# Side-chain substitutions in a minibinder against an Mrr domain protein

## The starting interface

The starting design is a helical minibinder of 63 residues, modelled against a type IV restriction endonuclease Mrr domain-containing protein from Bacteroidota. Every statement about binding here rests on a computed assessment of a predicted structure, and neither structures nor outcomes are measured.

Target sequence: MANYSIQTLAGHFNICDNGGTVQIKGKAFEDLACYLFETIPGVSIALRNQMNAYNNEEIDVAIWNDKSRYGLNFLPNVVLIECKNWSNAVSSIEVNWFCQKLASRGLDFGILIANNGITGNTDDLSAAHNTIAFHLAQKRKVVVITRAEINALTNTNQLVHLIKEKICLLSVAGRIA

Starting binder sequence: DEERREAEDFVRFMRFALRQLRPAGLSDREIFRRAARIFFGDSILDDYEIDYYYRLFLRLARR

Here is the predicted structure of the unmutated complex.
Amino acid sequence: MANYSIQTLAGHFNICDNGGTVQIKGKAFEDLACYLFETIPGVSIALRNQMNAYNNEEIDVAIWNDKSRYGLNFLPNVVLIECKNWSNAVSSIEVNWFCQKLASRGLDFGILIANNGITGNTDDLSAAHNTIAFHLAQKRKVVVITRAEINALTNTNQLVHLIKEKICLLSVAGRIA
Amino acid sequence: DEERREAEDFVRFMRFALRQLRPAGLSDREIFRRAARIFFGDSILDDYEIDYYYRLFLRLARR
């Protein structure tokens, strides 16, 4: 277990919320995600892509996971992380794009970090759940972590535990927690 | 201290798993089997170890 630095978290949060441009805010959200995960024992950052503001593409992070006993030993060696630091909630279409991104790379596990969560529209939320359930049947797992859940984190054990809970909830008909 | 903290985390996670998965019609043993594999990850537990942790949870937890 490692404690997150309160100062480091506050620095990332401030830029995420108060940065001058979409590009600065998006990079800060990716930097925050990288910090949260690379602090976990046995996790390193394998790949980072920056958001292209003109194409409105999501920032992609791939972690390398050594499967440390005190880290992410329950996850595959490669995990894709998608960061959505948008004012709008993530739509079912965006969830599907993330799932297809996993499929096209032959990856089995993805984490969608959604600043404002997933859509509150009932039909679109049902579509997002159906997409997750479809990909779960193909042995691809996607979990969603919100900004509110990140704000509660003080150490790496809490993040690891949160991910375990999200995986447990997938067993209930592919529900997004 | 670390062992006690892990035991507390284990009980908390198993309680969470039972609350979430019982409504889906899974048996408590099957719920524990799935949850234990999530909790311990690639530290693969055989069926005897899963039964051991299930019995441990029954001794330590209250509902």

The binder's first two helices lie against a helical stretch of the target. From helix 1, F13 rests against target H161, K164, E165 and C168, and F16 against E165, C168 and L169. Further along, binder Q20 meets target L169, and binder L21 meets C168 and S171. From helix 2, I38 touches target K164, I167 and C168, while F39 makes a backbone hydrogen bond to K164. In the loop that follows, binder D42 forms a salt bridge with target K67.

Each step makes substitutions in the binder and is compared with the running best, initially the starting design.

## The helical contacts around target K164

Step 1, Q20Y/I38E, is predicted to be strongly deleterious. The variant cannot be placed reliably on the target, so its new contacts are unknown. A bulky ring replaces the glutamine beside target L169, and a carboxylate replaces the isoleucine against K164, I167 and C168. Burying a charge on that largely nonpolar patch could be costly even with a lysine nearby, but the pair does not isolate either change.

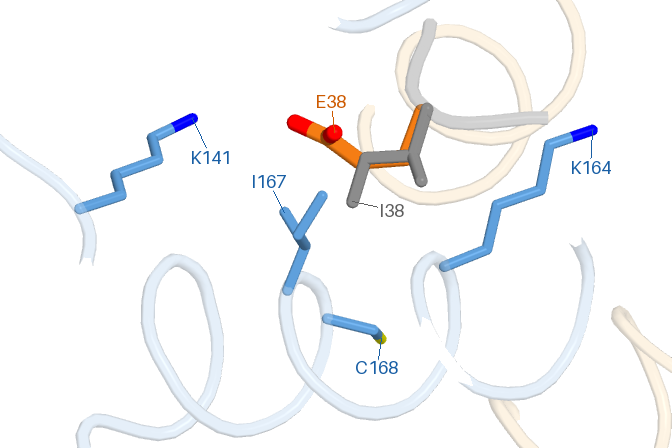
I38E is shown near target K141, K164, I167 and C168, with the old side chain in gray, the new one in orange and the target's residues in blue. The close-ups each come from a single predicted structure, whose polar contacts are dashed; only those that persist from model to model count as bonds in the text.

In step 2, I38V alone is predicted to be deleterious. Valine keeps the contacts with target K164 and I167 but loses C168, and a new contact between binder E2 and target Y70 does not compensate. Since valine is also nonpolar and branched, just one carbon shorter, the position appears to need the full reach of isoleucine.

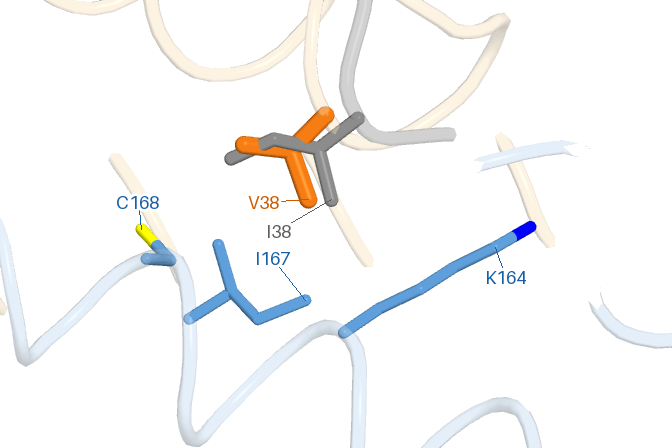
I38V is shown with target K164, I167 and C168.

R12E, in step 3, is also predicted to be deleterious. The arginine only grazes target H161, and the glutamate makes no persistent contact with the target. So marginal a contact hardly explains the result. The charge reversal may be unfavorable on a face whose target neighbors include the acidic E165.

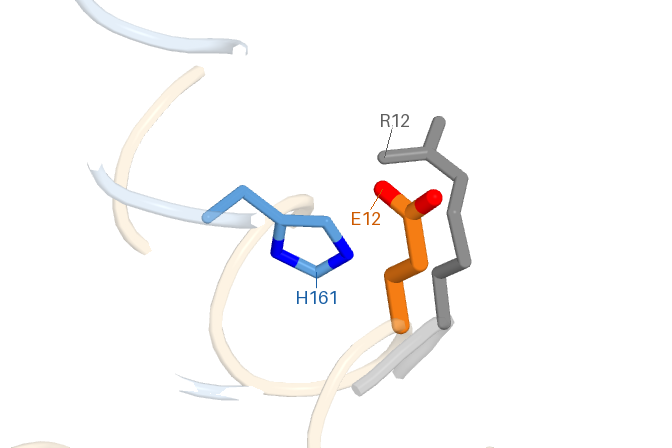
R12E is shown beside target H161.

Step 4 tests F39Y, and the predicted effect is deleterious. The backbone hydrogen bond to target K164 gives way to a faint contact, although binder R12 now settles against target H161. Tyrosine has the same backbone as phenylalanine, so its added hydroxyl presumably acts indirectly, by shifting the end of helix 2.

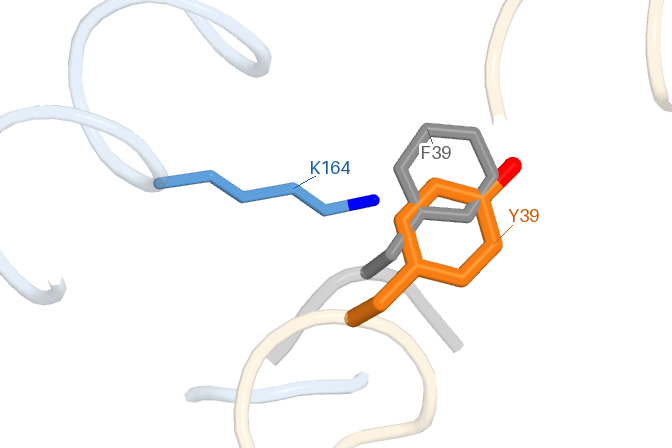
F39Y is shown beside target K164.

For step 5, F16I/I38A, the prediction is strongly deleterious, and no dependable bound arrangement emerges. Both substitutions remove nonpolar bulk around target C168: the ring that spans E165, C168 and L169, and most of the side chain that reaches K164 and I167. The cost of shortening position 38 in step 2 suggests that alanine contributes, though the share of F16I is unknown.

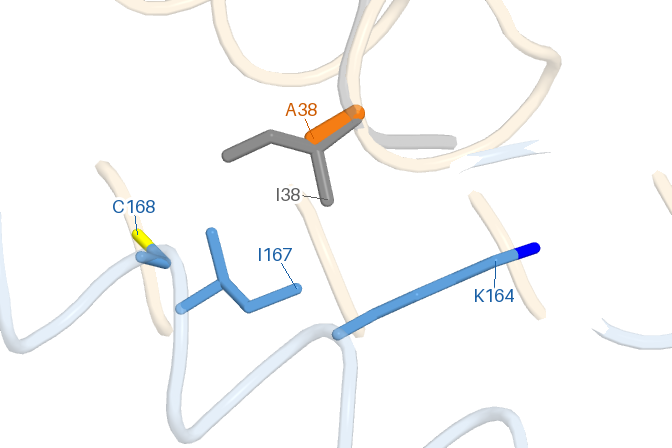
I38A is shown with target K164, I167 and C168, with the variant laid onto the earlier design's pose.

## The face of helix 1

Step 6 combines F13M/L21F and is predicted to be strongly deleterious. The model no longer settles on a convincing complex. Methionine exchanges the flat ring against target H161, K164, E165 and C168 for a flexible chain, while phenylalanine enlarges the residue beside C168 and S171. Either could be responsible. As both are hydrophobic, nonpolar character alone seems insufficient without the appropriate shape.

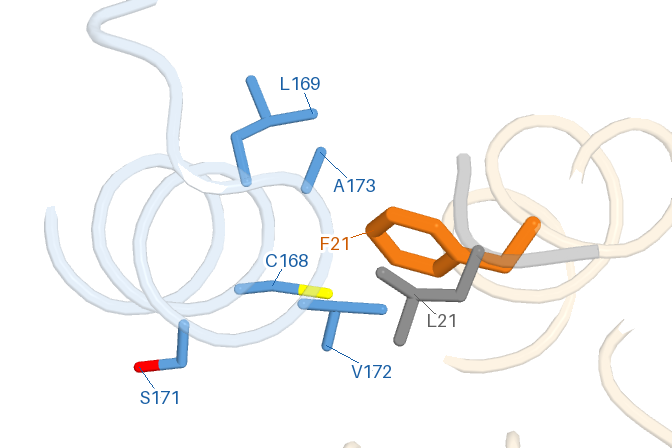
L21F is shown with target C168, L169, S171, V172 and A173.

A strongly deleterious effect is likewise predicted for A17L in step 7. The alanine makes only light contact with target C168, yet with leucine the binder's placement becomes uncertain. Position 17 lies among binder F13, F16 and L21, which all touch that cysteine. The likely explanation is that there is little spare room, and a larger side chain holds the helices apart.

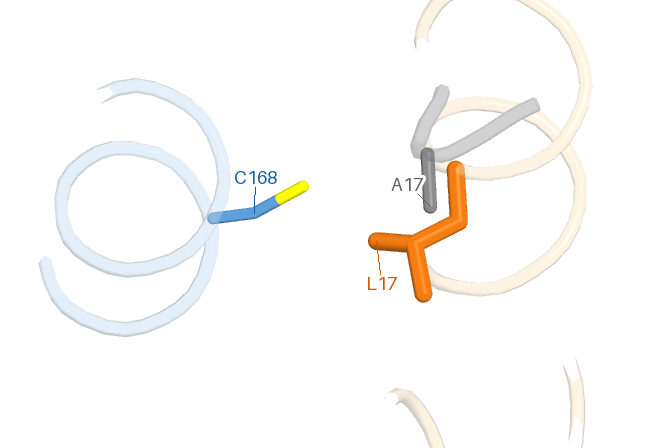
A17L is shown beside target C168.

L21K, in step 8, is predicted to be neutral and is not carried forward. The leucine's contacts with target C168 and S171 are replaced by glancing ones between the lysine and target A173 and R175, and binder I31 gains a contact with target V172. Position 21 may be close enough to the edge for a long, flexible side chain to carry its charge toward solvent while other packing compensates.

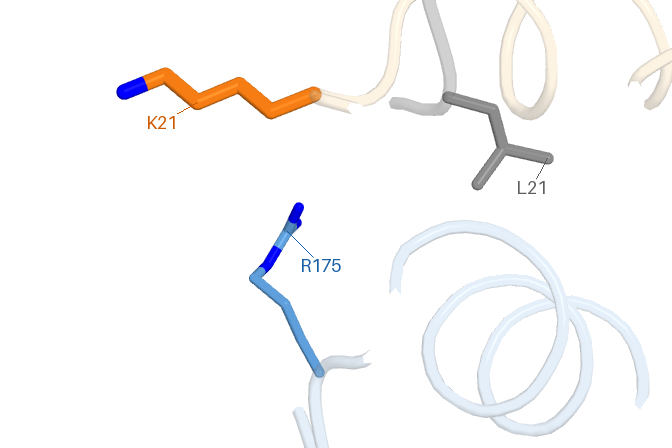
L21K is shown near target R175, with the old binder laid onto the new pose.

In step 9, E6W/F16W is predicted to be strongly deleterious and leaves no trustworthy model of the complex. Binder E6 lightly brushes target R69 and Y70, and tryptophan removes a negative charge near that arginine. At position 16, the larger indole may not fit the surface formed by target E165, C168 and L169. The two effects cannot be separated.

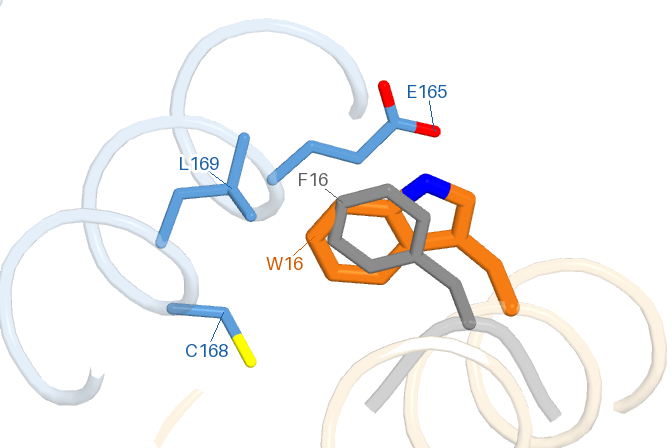
F16W is shown with target E165, C168 and L169.

## The rim and the central patch

Step 10, R34Y/G41M, is predicted to be strongly deleterious, with the binder's position again unresolved. Both original residues make only slight contact, R34 with target S171 and G41 with target N73 and F74. Glycine allows close approach and backbone angles that other residues disfavor, so methionine could crowd the target loop or distort the binder's own. A contribution from the tyrosine is equally possible.

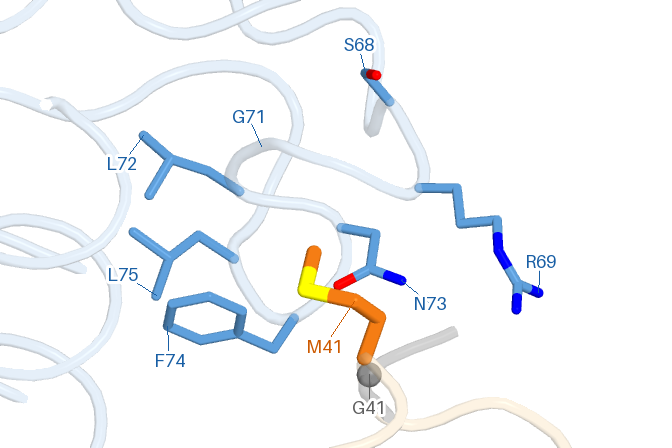
G41M is shown by the target loop that includes R69, N73 and F74, with the variant laid onto the earlier design's pose.

The pair F16V/Q20N in step 11 is predicted to be strongly deleterious too, and yields no credible docked structure. Both original residues touch target L169, and both replacements are shorter and less favorable in a helix. Together they probably uncover that leucine, with valine also withdrawing from target E165 and C168, though neither substitution is tested alone.

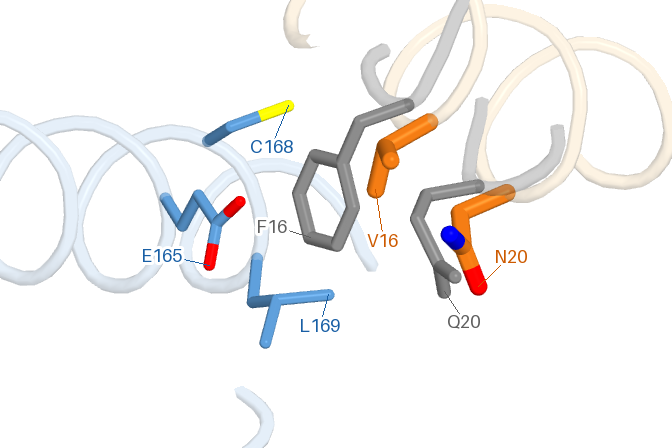
F16V/Q20N is shown with target E165, C168 and L169, with the variant laid onto the earlier design's pose.

Step 12 introduces F16Y/F40L, whose predicted effect is neutral. Tyrosine preserves the contacts with target E165, C168 and L169. At position 40, a faint contact with target N73 becomes a backbone hydrogen bond, and binder D9 gains a hydrogen bond to target N157. The new bonds bring no net gain, so the pair is not kept. The retained packing suggests that a six-membered aromatic ring suits position 16, with or without a hydroxyl.

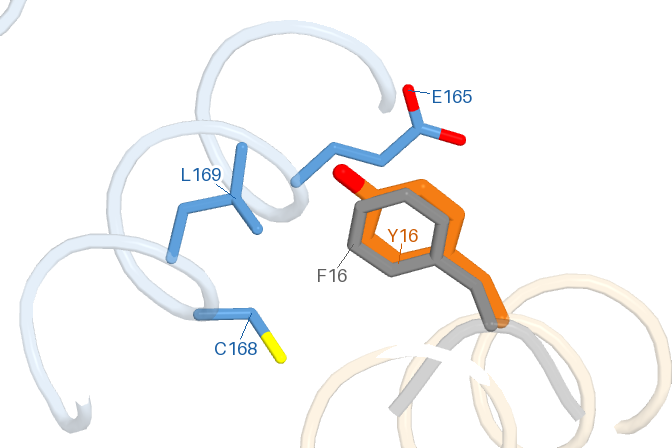
F16Y is shown with target E165, C168 and L169.

F13Q, alone in step 13, is predicted to be strongly deleterious. Without the ring against target H161, K164, E165 and C168, no well-defined complex is obtained. Although some of these neighbors are charged, the carbon portions of lysine and glutamate offer nonpolar surface, which a phenyl ring probably covers much better than a polar amide. Here the loss can be assigned to position 13 itself.

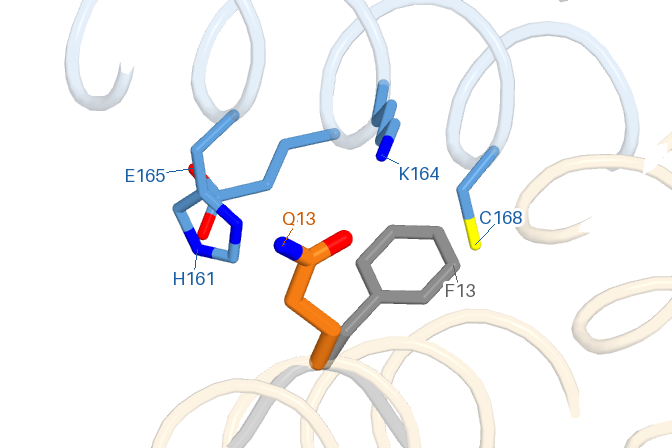
F13Q is shown with target H161, K164, E165 and C168, with the variant laid onto the earlier design's pose.

Step 14, F40W, is predicted to be neutral and is not retained. Tryptophan, like phenylalanine, merely skims target N73. Together with the leucine of step 12, this suggests that the side chain at position 40 contributes little directly and can vary among large hydrophobic residues.

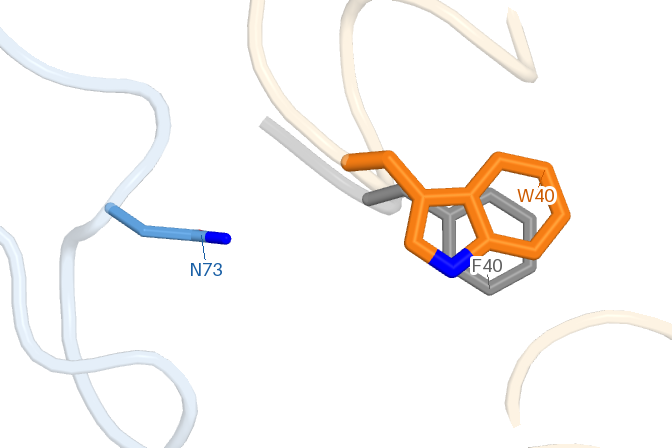
F40W is shown beside target N73.

With I38Q in step 15, the prediction is strongly deleterious, and the binder has no reliable placement. Glutamine is long enough to approach target K164, I167 and C168, but it is polar and lacks isoleucine's branch near the backbone. Read alongside the valine, alanine and glutamate variants, this points to a need for both nonpolar character and sufficient bulk. The running best is still the starting design.

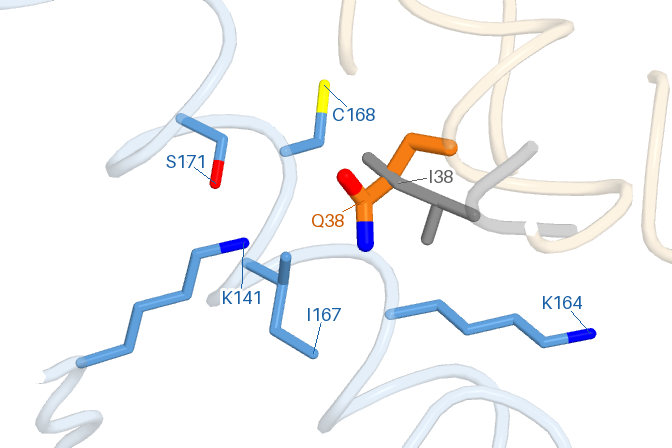
I38Q is shown with target K141, K164, I167, C168 and S171.

## The edge near target S171 and R175

Step 16, R34I, is predicted to be strongly beneficial and becomes the running best. Isoleucine touches target S171 as lightly as arginine does, so its direct contact does not explain the gain. Elsewhere, binder L26 comes to rest against target R175. Removing a positive charge may let this edge approach the target arginine, or the compact side chain may steady the binder's own packing. Step 10 also removes that charge, but with a bulkier replacement and alongside G41M, so it does not decide the matter.

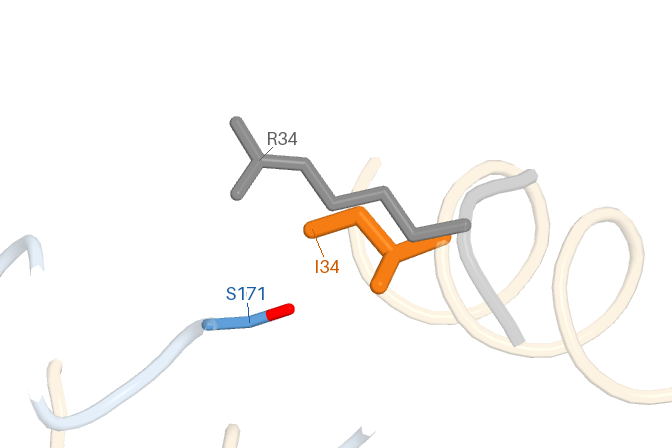
R34I is shown beside target S171.

Step 17 adds L26F/F39N to the R34I design; the pair is predicted to be beneficial and is carried forward. Phenylalanine keeps the contact with target R175 and extends to S171, plausibly because a broad ring lies well along an arginine side chain. Asparagine preserves the backbone hydrogen bond to target K164 that is lost with tyrosine in step 4, suggesting that backbone position matters more here than an aromatic ring. Binder L21 loses a contact that it makes with target V172 in the R34I design. Neither substitution can be credited separately.

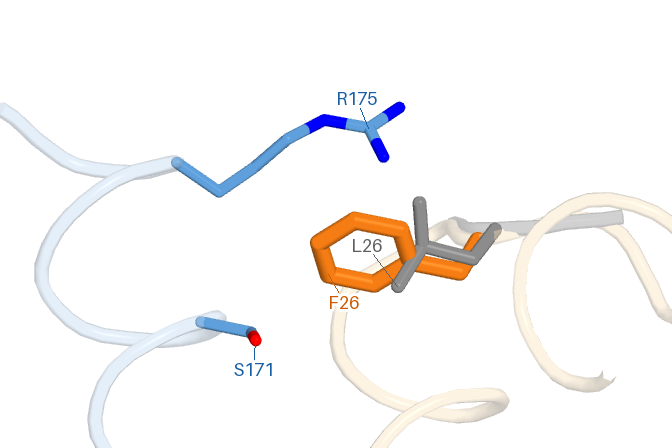
L26F is shown with target S171 and R175.

## The interface as a whole

The best design overall carries L26F/R34I/F39N. It is predicted to be a large improvement on the start, and its interface is modelled with confidence.

Final binder sequence: DEERREAEDFVRFMRFALRQLRPAGFSDREIFRIAARINFGDSILDDYEIDYYYRLFLRLARR

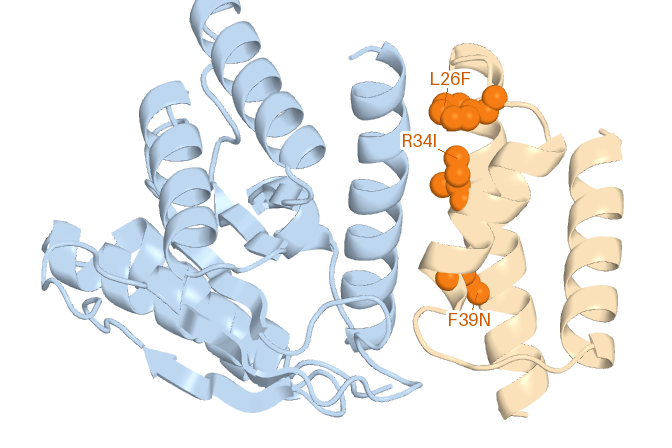
The final complex is shown with the target in pale blue, the binder in pale orange and the side chains that differ from the start as orange spheres.

The predictions favor a closely fitted nonpolar center around target C168. The clearest requirements are phenylalanine at binder position 13, isoleucine at 38 and a small residue, alanine, at 17. Position 16 appears to suit phenylalanine or tyrosine, although all its alternatives are tested in pairs. Beside it, binder Q20 covers target L169, while positions 21 and 40 tolerate some variation.

At one edge, the predictions favor isoleucine over arginine at binder position 34 and, in combination with N39, phenylalanine at 26 against target S171 and R175. There, binder A24 also meets target V172, and G25 makes a backbone hydrogen bond to R175. The rest of the modelled rim is largely polar. Binder E6 and D42 form salt bridges with target R69 and K67, D9 hydrogen-bonds to N157, and R12 lies against H161. Binder N39 makes a backbone hydrogen bond to target K164, and F40, D42 and S43 all hydrogen-bond to target N73.

The predictions argue against polar residues at binder positions 13 and 38, a shorter side chain at 38, added bulk at 17, glutamate at 12, and changes at 39 that disturb the backbone bond to target K164. With less certainty, since the evidence comes from paired substitutions, they also favor keeping glycine at 41 and avoiding valine, isoleucine or tryptophan at 16.